Scientist: The target is a metal-binding protein from Alphaproteobacteria.

Target sequence: MRFRQLAASIALSGIASAGAAQTAMTVAKDPSCGCCTAWSEIMQSAGYAVTIENTSYDALDDLKASRGVPDRMAGCHTATIEGYTIEGHVPAADIDRLLAKRPDAIGLAVPGMPMGSPGMGPETSRDAYDVILIGADGGTEVFASYPAR

Starting minibinder: RTRAQRLRRKLRRLILKTISSASPARREYYKEVYRRFDRDEDATLAVARELARDTEEDARHNPTAARLLEFVREALRQ

Folding the sequences together gives this model.
Amino acid sequence: MRFRQLAASIALSGIASAGAAQTAMTVAKDPSCGCCTAWSEIMQSAGYAVTIENTSYDALDDLKASRGVPDRMAGCHTATIEGYTIEGHVPAADIDRLLAKRPDAIGLAVPGMPMGSPGMGPETSRDAYDVILIGADGGTEVFASYPAR
Amino acid sequence: RTRAQRLRRKLRRLILKTISSASPARREYYKEVYRRFDRDEDATLAVARELARDTEEDARHNPTAARLLEFVREALRQ
Repeated sequence: MRFRQLAASIALSGIASAGAAQTAMTVAKDPSCGCCTAWSEIMQSAGYAVTIENTSYDALDDLKASRGVPDRMAGCHTATIEGYTIEGHVPAADIDRLLAKRPDAIGLAVPGMPMGSPGMGPETSRDAYDVILIGADGGTEVFASYPAR
Repeated sequence: RTRAQRLRRKLRRLILKTISSASPARREYYKEVYRRFDRDEDATLAVARELARDTEEDARHNPTAARLLEFVREALRQ
């Protein structure tokens, strides 16, 4: 393989530390939340370097407020990635699109825990839900829509 | 945050957690309650009264529903 041939010839000393950098994501979740853990594993599989910060539900409420997440947008967990807040069960494809566009915004939210959203059971039997962009002023608009299946 | 806002935030969290732990049939009930709760900020106490009545059986077998029931009963005593 052409790339591996080049990597092997340099004894790989420099490439081990300089490999493709994964974008860091920090997920605050209650330790007992299984669906939050499932979401975090999906984010890891999508290529993000995920760190879990175990955070009680009461502390999560305060954390979300400090990041400007409106109460009506709240999900079960909250994450940060490159200065954006990712609230709840947001699909990785929408996070990728957010980071490509870099809008002037707080971040994205999936309010609640819609069945079939990432980490909430199989996508093949999902409820309809929207991914919401939370603007810098706290205003909201639809960023993506996922119909029921 | 006011006391009413803190009550509503905590009730939201407990309803969502109960959705995740409920049986399929009961999950649909809590999802419908959540939709009504979310759409109307003034419905907080009405939803609490409904849950105090309609969560009692679930609370016998589901620790998360038991915490929800305890919370709404305490909130209604005030």

All structures and binding changes here are computed predictions, not laboratory measurements.

What does Arg9→Asn do in the binder's first helix?

Colleague: The modelled interaction gets stronger, and this candidate becomes the reference, the design to beat. Arg9 rests against target Asp61 and Asp71, forming a salt bridge with the latter. The shorter, neutral asparagine hydrogen-bonds to both. Those bonds may outweigh two losses: binder Arg13's salt bridge to target Asp58 and binder Ser20's contact with target Met113.

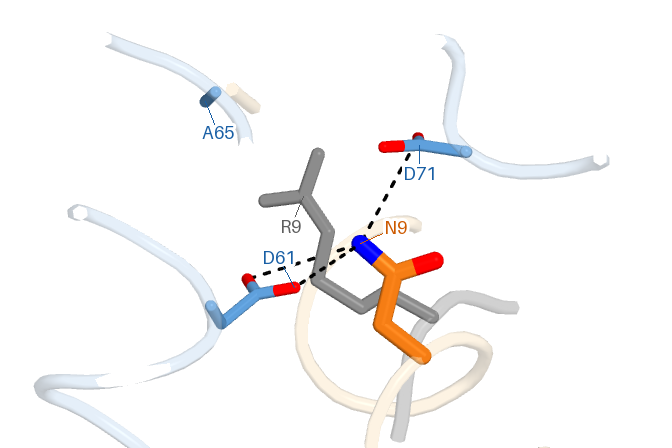
Arg9→Asn is shown with the old side chain gray, the new one orange, and target Asp61, Ala65 and Asp71 blue. Each close-up shows one of several predicted models, with close polar atoms joined by dashes; only those that persist from model to model count as bonds in the text.

Scientist: What about Arg12→Tyr, a turn along that helix?

Colleague: It comes out far behind in the prediction, so Arg12 stays. The arginine only grazes target Asp71, Arg72 and Ala74 here. With tyrosine, the binder cannot be placed reliably, leaving no new contacts to explain the loss.

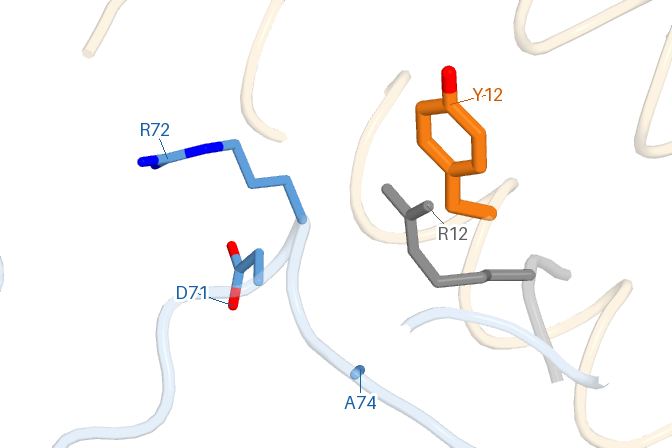
Arg12→Tyr is shown beside target Asp71, Arg72 and Ala74.

Scientist: And next door, Arg13→His?

Colleague: That is predicted to stabilize the complex and joins the reference. Arg13 lies against target Tyr57, bonds to its backbone and pairs with target Asp61. Histidine gives up those polar links but fits against target Tyr57 and Cys76, suggesting that a compact ring suits this spot. Elsewhere, binder Arg6 gains a salt bridge to target Asp62, and binder Lys17 trades contact with Tyr57 for a hydrogen bond to target Ser32.

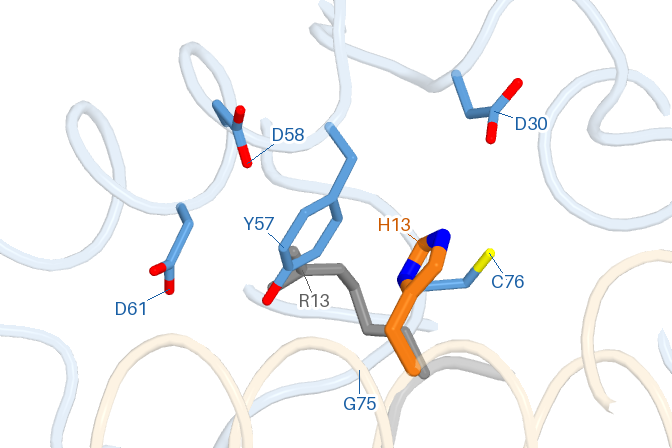
Arg13→His appears with target Asp30, Tyr57, Asp61 and Cys76.

Scientist: How does Arg67→Glu fare in the fourth helix?

Colleague: It comes out ahead in the prediction and is carried forward. The local contacts don't explain why: a salt bridge to target Asp30 and a hydrogen bond to target Ser32 give way to a negative charge near Asp30. The benefit may be indirect, since binder His13 now hydrogen-bonds to Asp30, while binder Arg12 and Leu16 settle against target Asp71 and Gly75, respectively.

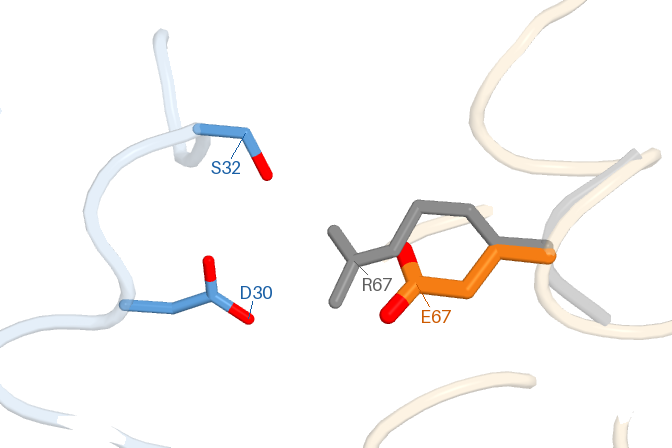
Arg67→Glu is drawn near target Asp30 and Ser32.

Scientist: What happens with Thr64→Val in the same helix?

Colleague: It is predicted to be neutral, and the reference stands. Thr64 has no lasting contact with the target, and valine, similar in size but nonpolar, only brushes target Ser32.

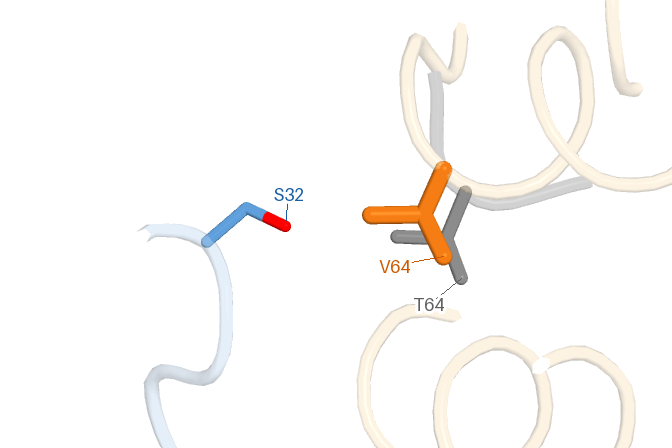
Thr64→Val is shown beside target Ser32.

Scientist: Back in the first helix, what about His13→Asp?

Colleague: The edit is predicted to be strongly deleterious, so His13 remains. Histidine hydrogen-bonds to target Asp30 and touches target Tyr57 and Cys76, whereas the aspartate candidate has no dependable binding arrangement. Repulsion from Asp30 is a plausible cause, though only an inference.

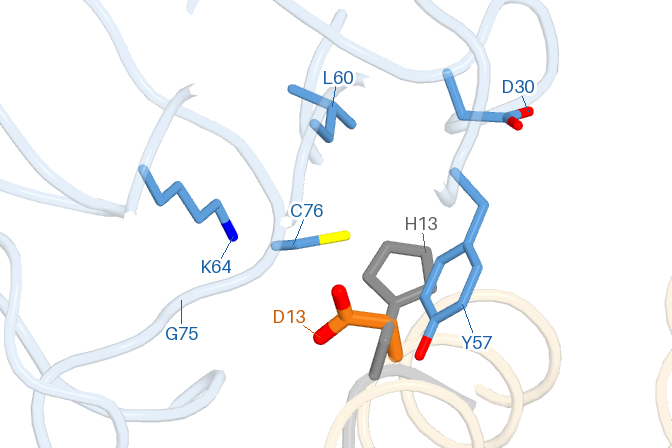
His13→Asp appears with target Asp30, Tyr57 and Cys76.

Scientist: And Asp38→Val in the second helix?

Colleague: The prediction is about level, and Asp38 stays. At this stage it makes only glancing contact with target Arg72, so little seems to be lost when valine finds no steady partner.

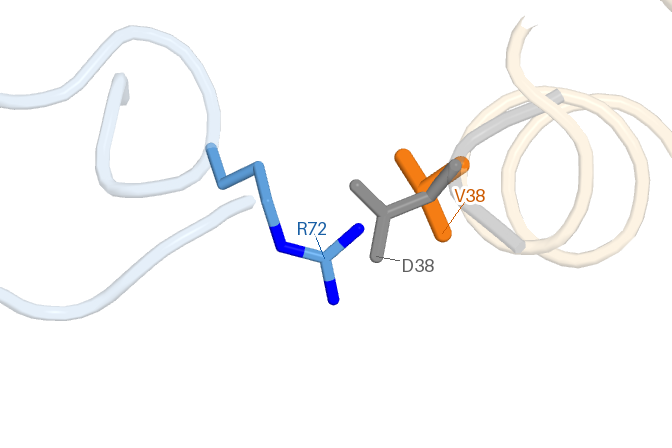
Asp38→Val is drawn beside target Arg72.

Scientist: Suppose Arg1→Leu, in the opening loop, comes with His13→Phe and Lys17→His in the first helix?

Colleague: The modelled interaction gets much weaker, and none is kept. Leu1 loses arginine's salt bridges to target Asp61 and Asp71. Phe13 still meets target Tyr57 and Cys76, but its ring cannot hydrogen-bond to target Asp30. His17 touches target Cys33 but loses lysine's salt bridge to Asp30 and hydrogen bond to target Ser32. Stripping partners from the target's acidic residues probably matters, though no single edit can be blamed.

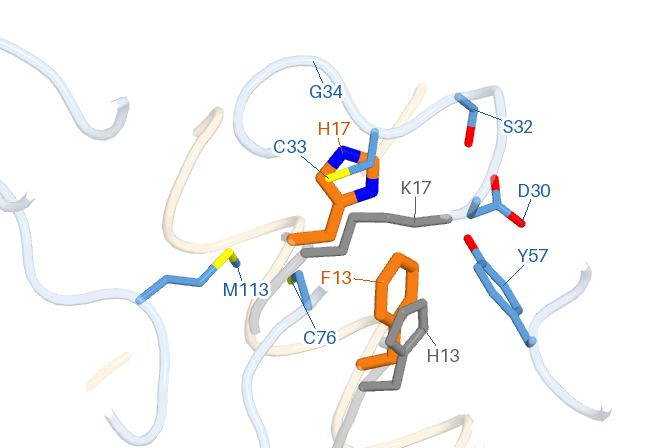
Lys17→His and His13→Phe are shown with target Asp30, Ser32, Cys33, Tyr57 and Cys76.

Scientist: What about Lys17→Tyr with Arg27→Met and Tyr34→Ser in the second helix?

Colleague: Together they are predicted to destabilize the complex, so the reference holds. Tyr17 lies against target Cys33 and Cys76 without lysine's polar links to target Asp30 and Ser32, and binder His13 also loses its bond to Asp30. Met27 preserves the contact with target Met115, while the small Ser34 loses tyrosine's contact with target Gly112. The cost could come from lost bonds, lost packing or both.

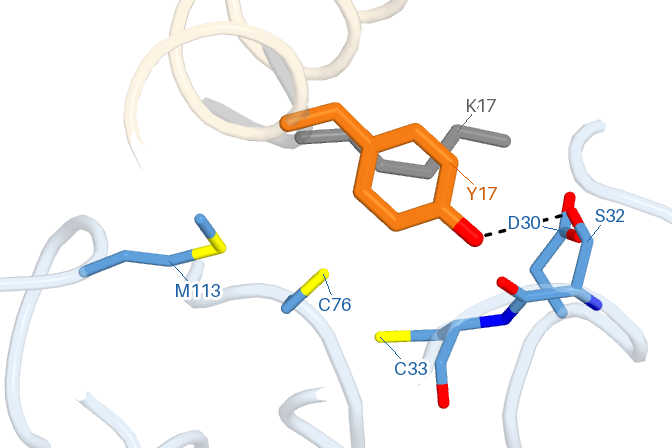
Lys17→Tyr appears with target Asp30, Ser32, Cys33 and Cys76.

Scientist: How does Arg6→Met do, early in the first helix?

Colleague: The modelled interaction hardly changes, and Arg6 is retained. Its salt bridge to target Asp62 gives way to a faint contact between methionine and target Tyr57, and binder Asn9 loses its bond to target Asp61. That salt bridge therefore appears dispensable.

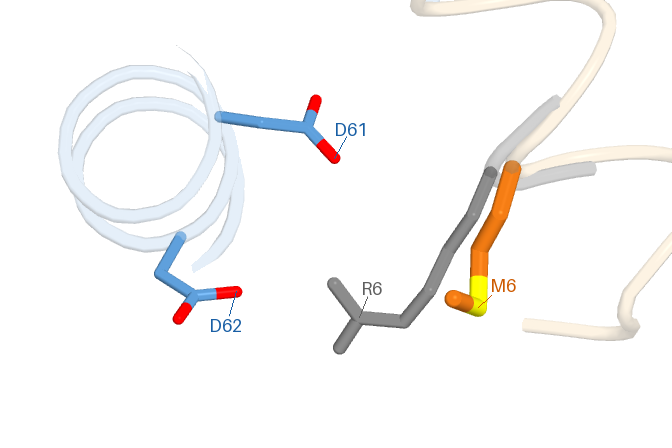
Arg6→Met is drawn near target Asp61 and Asp62.

Scientist: And His13→Ser?

Colleague: It falls behind in the prediction and is dropped. Serine still touches target Tyr57, but loses the contact with target Cys76 and the hydrogen bond to target Asp30. Backbone hydrogen bonds linking binder Asn9 and Lys10 to Tyr57 also disappear. Serine is polar, but probably too short to bridge this site as histidine does.

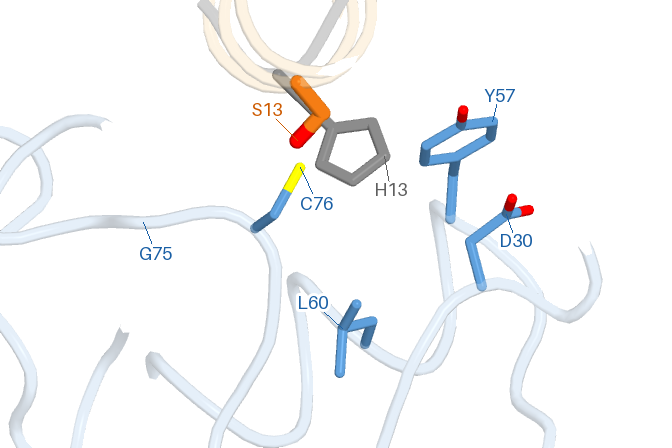
His13→Ser is shown with target Asp30, Tyr57 and Cys76.

Scientist: What comes of combining Arg1→Tyr, Arg12→Tyr and His13→Val?

Colleague: The set is predicted to destabilize the complex greatly and is not adopted. The binder shifts position. Tyr1 exchanges salt bridges for packing along target Asp61, Ala65, Pro70 and Asp71. Tyr12 meets target Gly112 and Met113 instead of Asp71, and Val13 cannot supply the bond to target Asp30. New contacts apparently fail to repay the lost polar network. Tyr12 also fares badly alone, but its share here is not isolated.

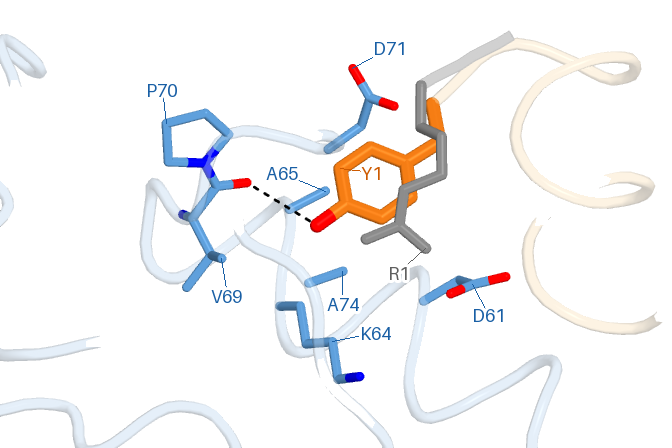
Arg1→Tyr is shown near target Asp61, Ala65, Val69, Pro70 and Asp71, with the old binder laid onto the new pose.

Scientist: What does Asn9→Lys do?

Colleague: The modelled interaction gets weaker, so the reference keeps Asn9. Lysine replaces the hydrogen bonds to target Asp61 and Asp71 with salt bridges. However, binder Arg1 loses its bridge to Asp71, and binder Arg6 its bridge to target Asp62. Matching charges at one position seems no guarantee of an overall gain.

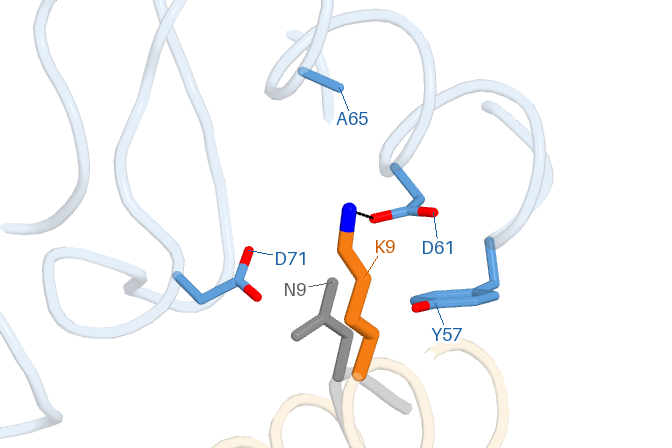
Asn9→Lys appears with target Tyr57, Asp61 and Asp71.

Scientist: And Asn9→Lys together with Arg12→Asn and Tyr34→Gln?

Colleague: That candidate lands far behind in the prediction and is set aside. Lys9 again pairs with target Asp61 and Asp71. Asn12 loses arginine's packing and backbone bond at Asp71, and Gln34 loses the ring's contact with target Gly112. The drop exceeds that for Lys9 alone, suggesting that one or both added edits contribute.

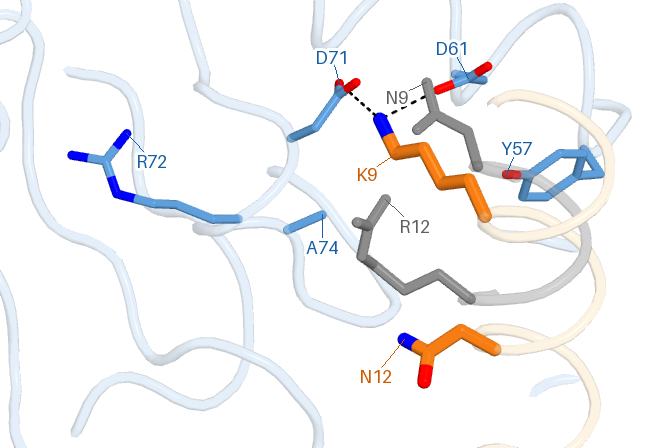
Asn9→Lys and Arg12→Asn are drawn with target Asp61, Asp71, Arg72 and Ala74.

Scientist: How about Ser20→Gly in the first helix, with Ala25→Glu and Lys31→Arg in the second?

Colleague: The combination is predicted to be neutral, leaving the reference unchanged. Ser20 rests against target Cys35 and Met120, which glycine scarcely reaches. Position 25 has no steady target contact either way. Arg31 preserves the salt bridge to target Asp127 and adds contact with target Met115. The effects may be small or may cancel.

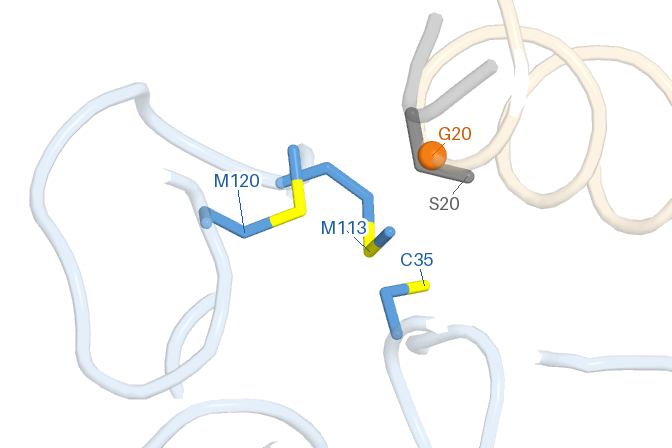
Ser20→Gly is shown beside target Cys35, Met113 and Met120.

Scientist: What about Asn9→Arg with Ser20→Gly and Thr64→Val?

Colleague: The set is predicted to be beneficial and becomes the reference. Arg9 forms salt bridges with target Asp61 and Asp71 in place of asparagine's hydrogen bonds, and binder Leu16 gains contact with target Ala74. Gly20 loses serine's packing, and Val64 just skims target Ser32.

The contacts don't settle the cause. Binder Arg1 and Arg6 lose the same bridges as with Lys9, and arginine trails asparagine in the starting background. Position 9 seems to depend on its surroundings, so the credit belongs to the combination.

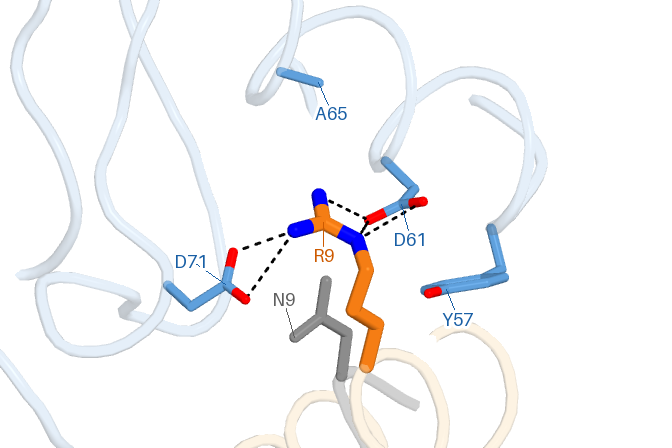
Asn9→Arg appears with target Tyr57, Asp61, Ala65 and Asp71.

Scientist: Which candidate is best overall?

Colleague: That one, which comes out far ahead of the start in the prediction and has a confidently modelled interface. It carries Arg13→His, Ser20→Gly, Thr64→Val and Arg67→Glu, with arginine back at position 9.

Its sequence is: RTRAQRLRRKLRHLILKTIGSASPARREYYKEVYRRFDRDEDATLAVARELARDTEEDARHNPVAAELLEFVREALRQ

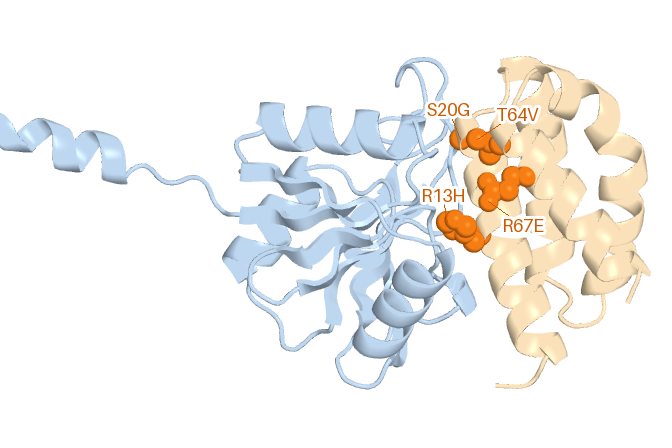
The whole complex shows the target in pale blue and the binder in pale orange, with side chains that differ from the start as orange spheres.

Scientist: So what does this target want from a binder?

Colleague: The predictions favor a first helix that supplies hydrogen-bond donors and positive charges to the target's aspartates. The clearest preference is binder His13, whose polar ring meets target Tyr57 while bonding to target Asp30. Binder Arg12 holds the backbone of target Asp71, and position 9 engages target Asp61 and Asp71 through asparagine or arginine, depending on context. Binder Lys17 pairs with Asp30 and binder Arg1 with Asp61, though their importance is inferred only from combined edits.

Alongside these, the nonpolar binder residues Leu16 and Ile19 cover target Met113. In the second helix, binder Arg27 rests on target Met115, while binder Lys31 and Asp38 pair with target Asp127 and Arg72, respectively. Binder positions 6, 38 and 64 tolerate the replacements tried, and glutamate is favored over arginine at 67 despite the nearby target acid.

The predictions argue against aspartate or serine at binder position 13, tyrosine at 12 and lysine at 9, and against trading the polar links to the target's aspartates for packing alone.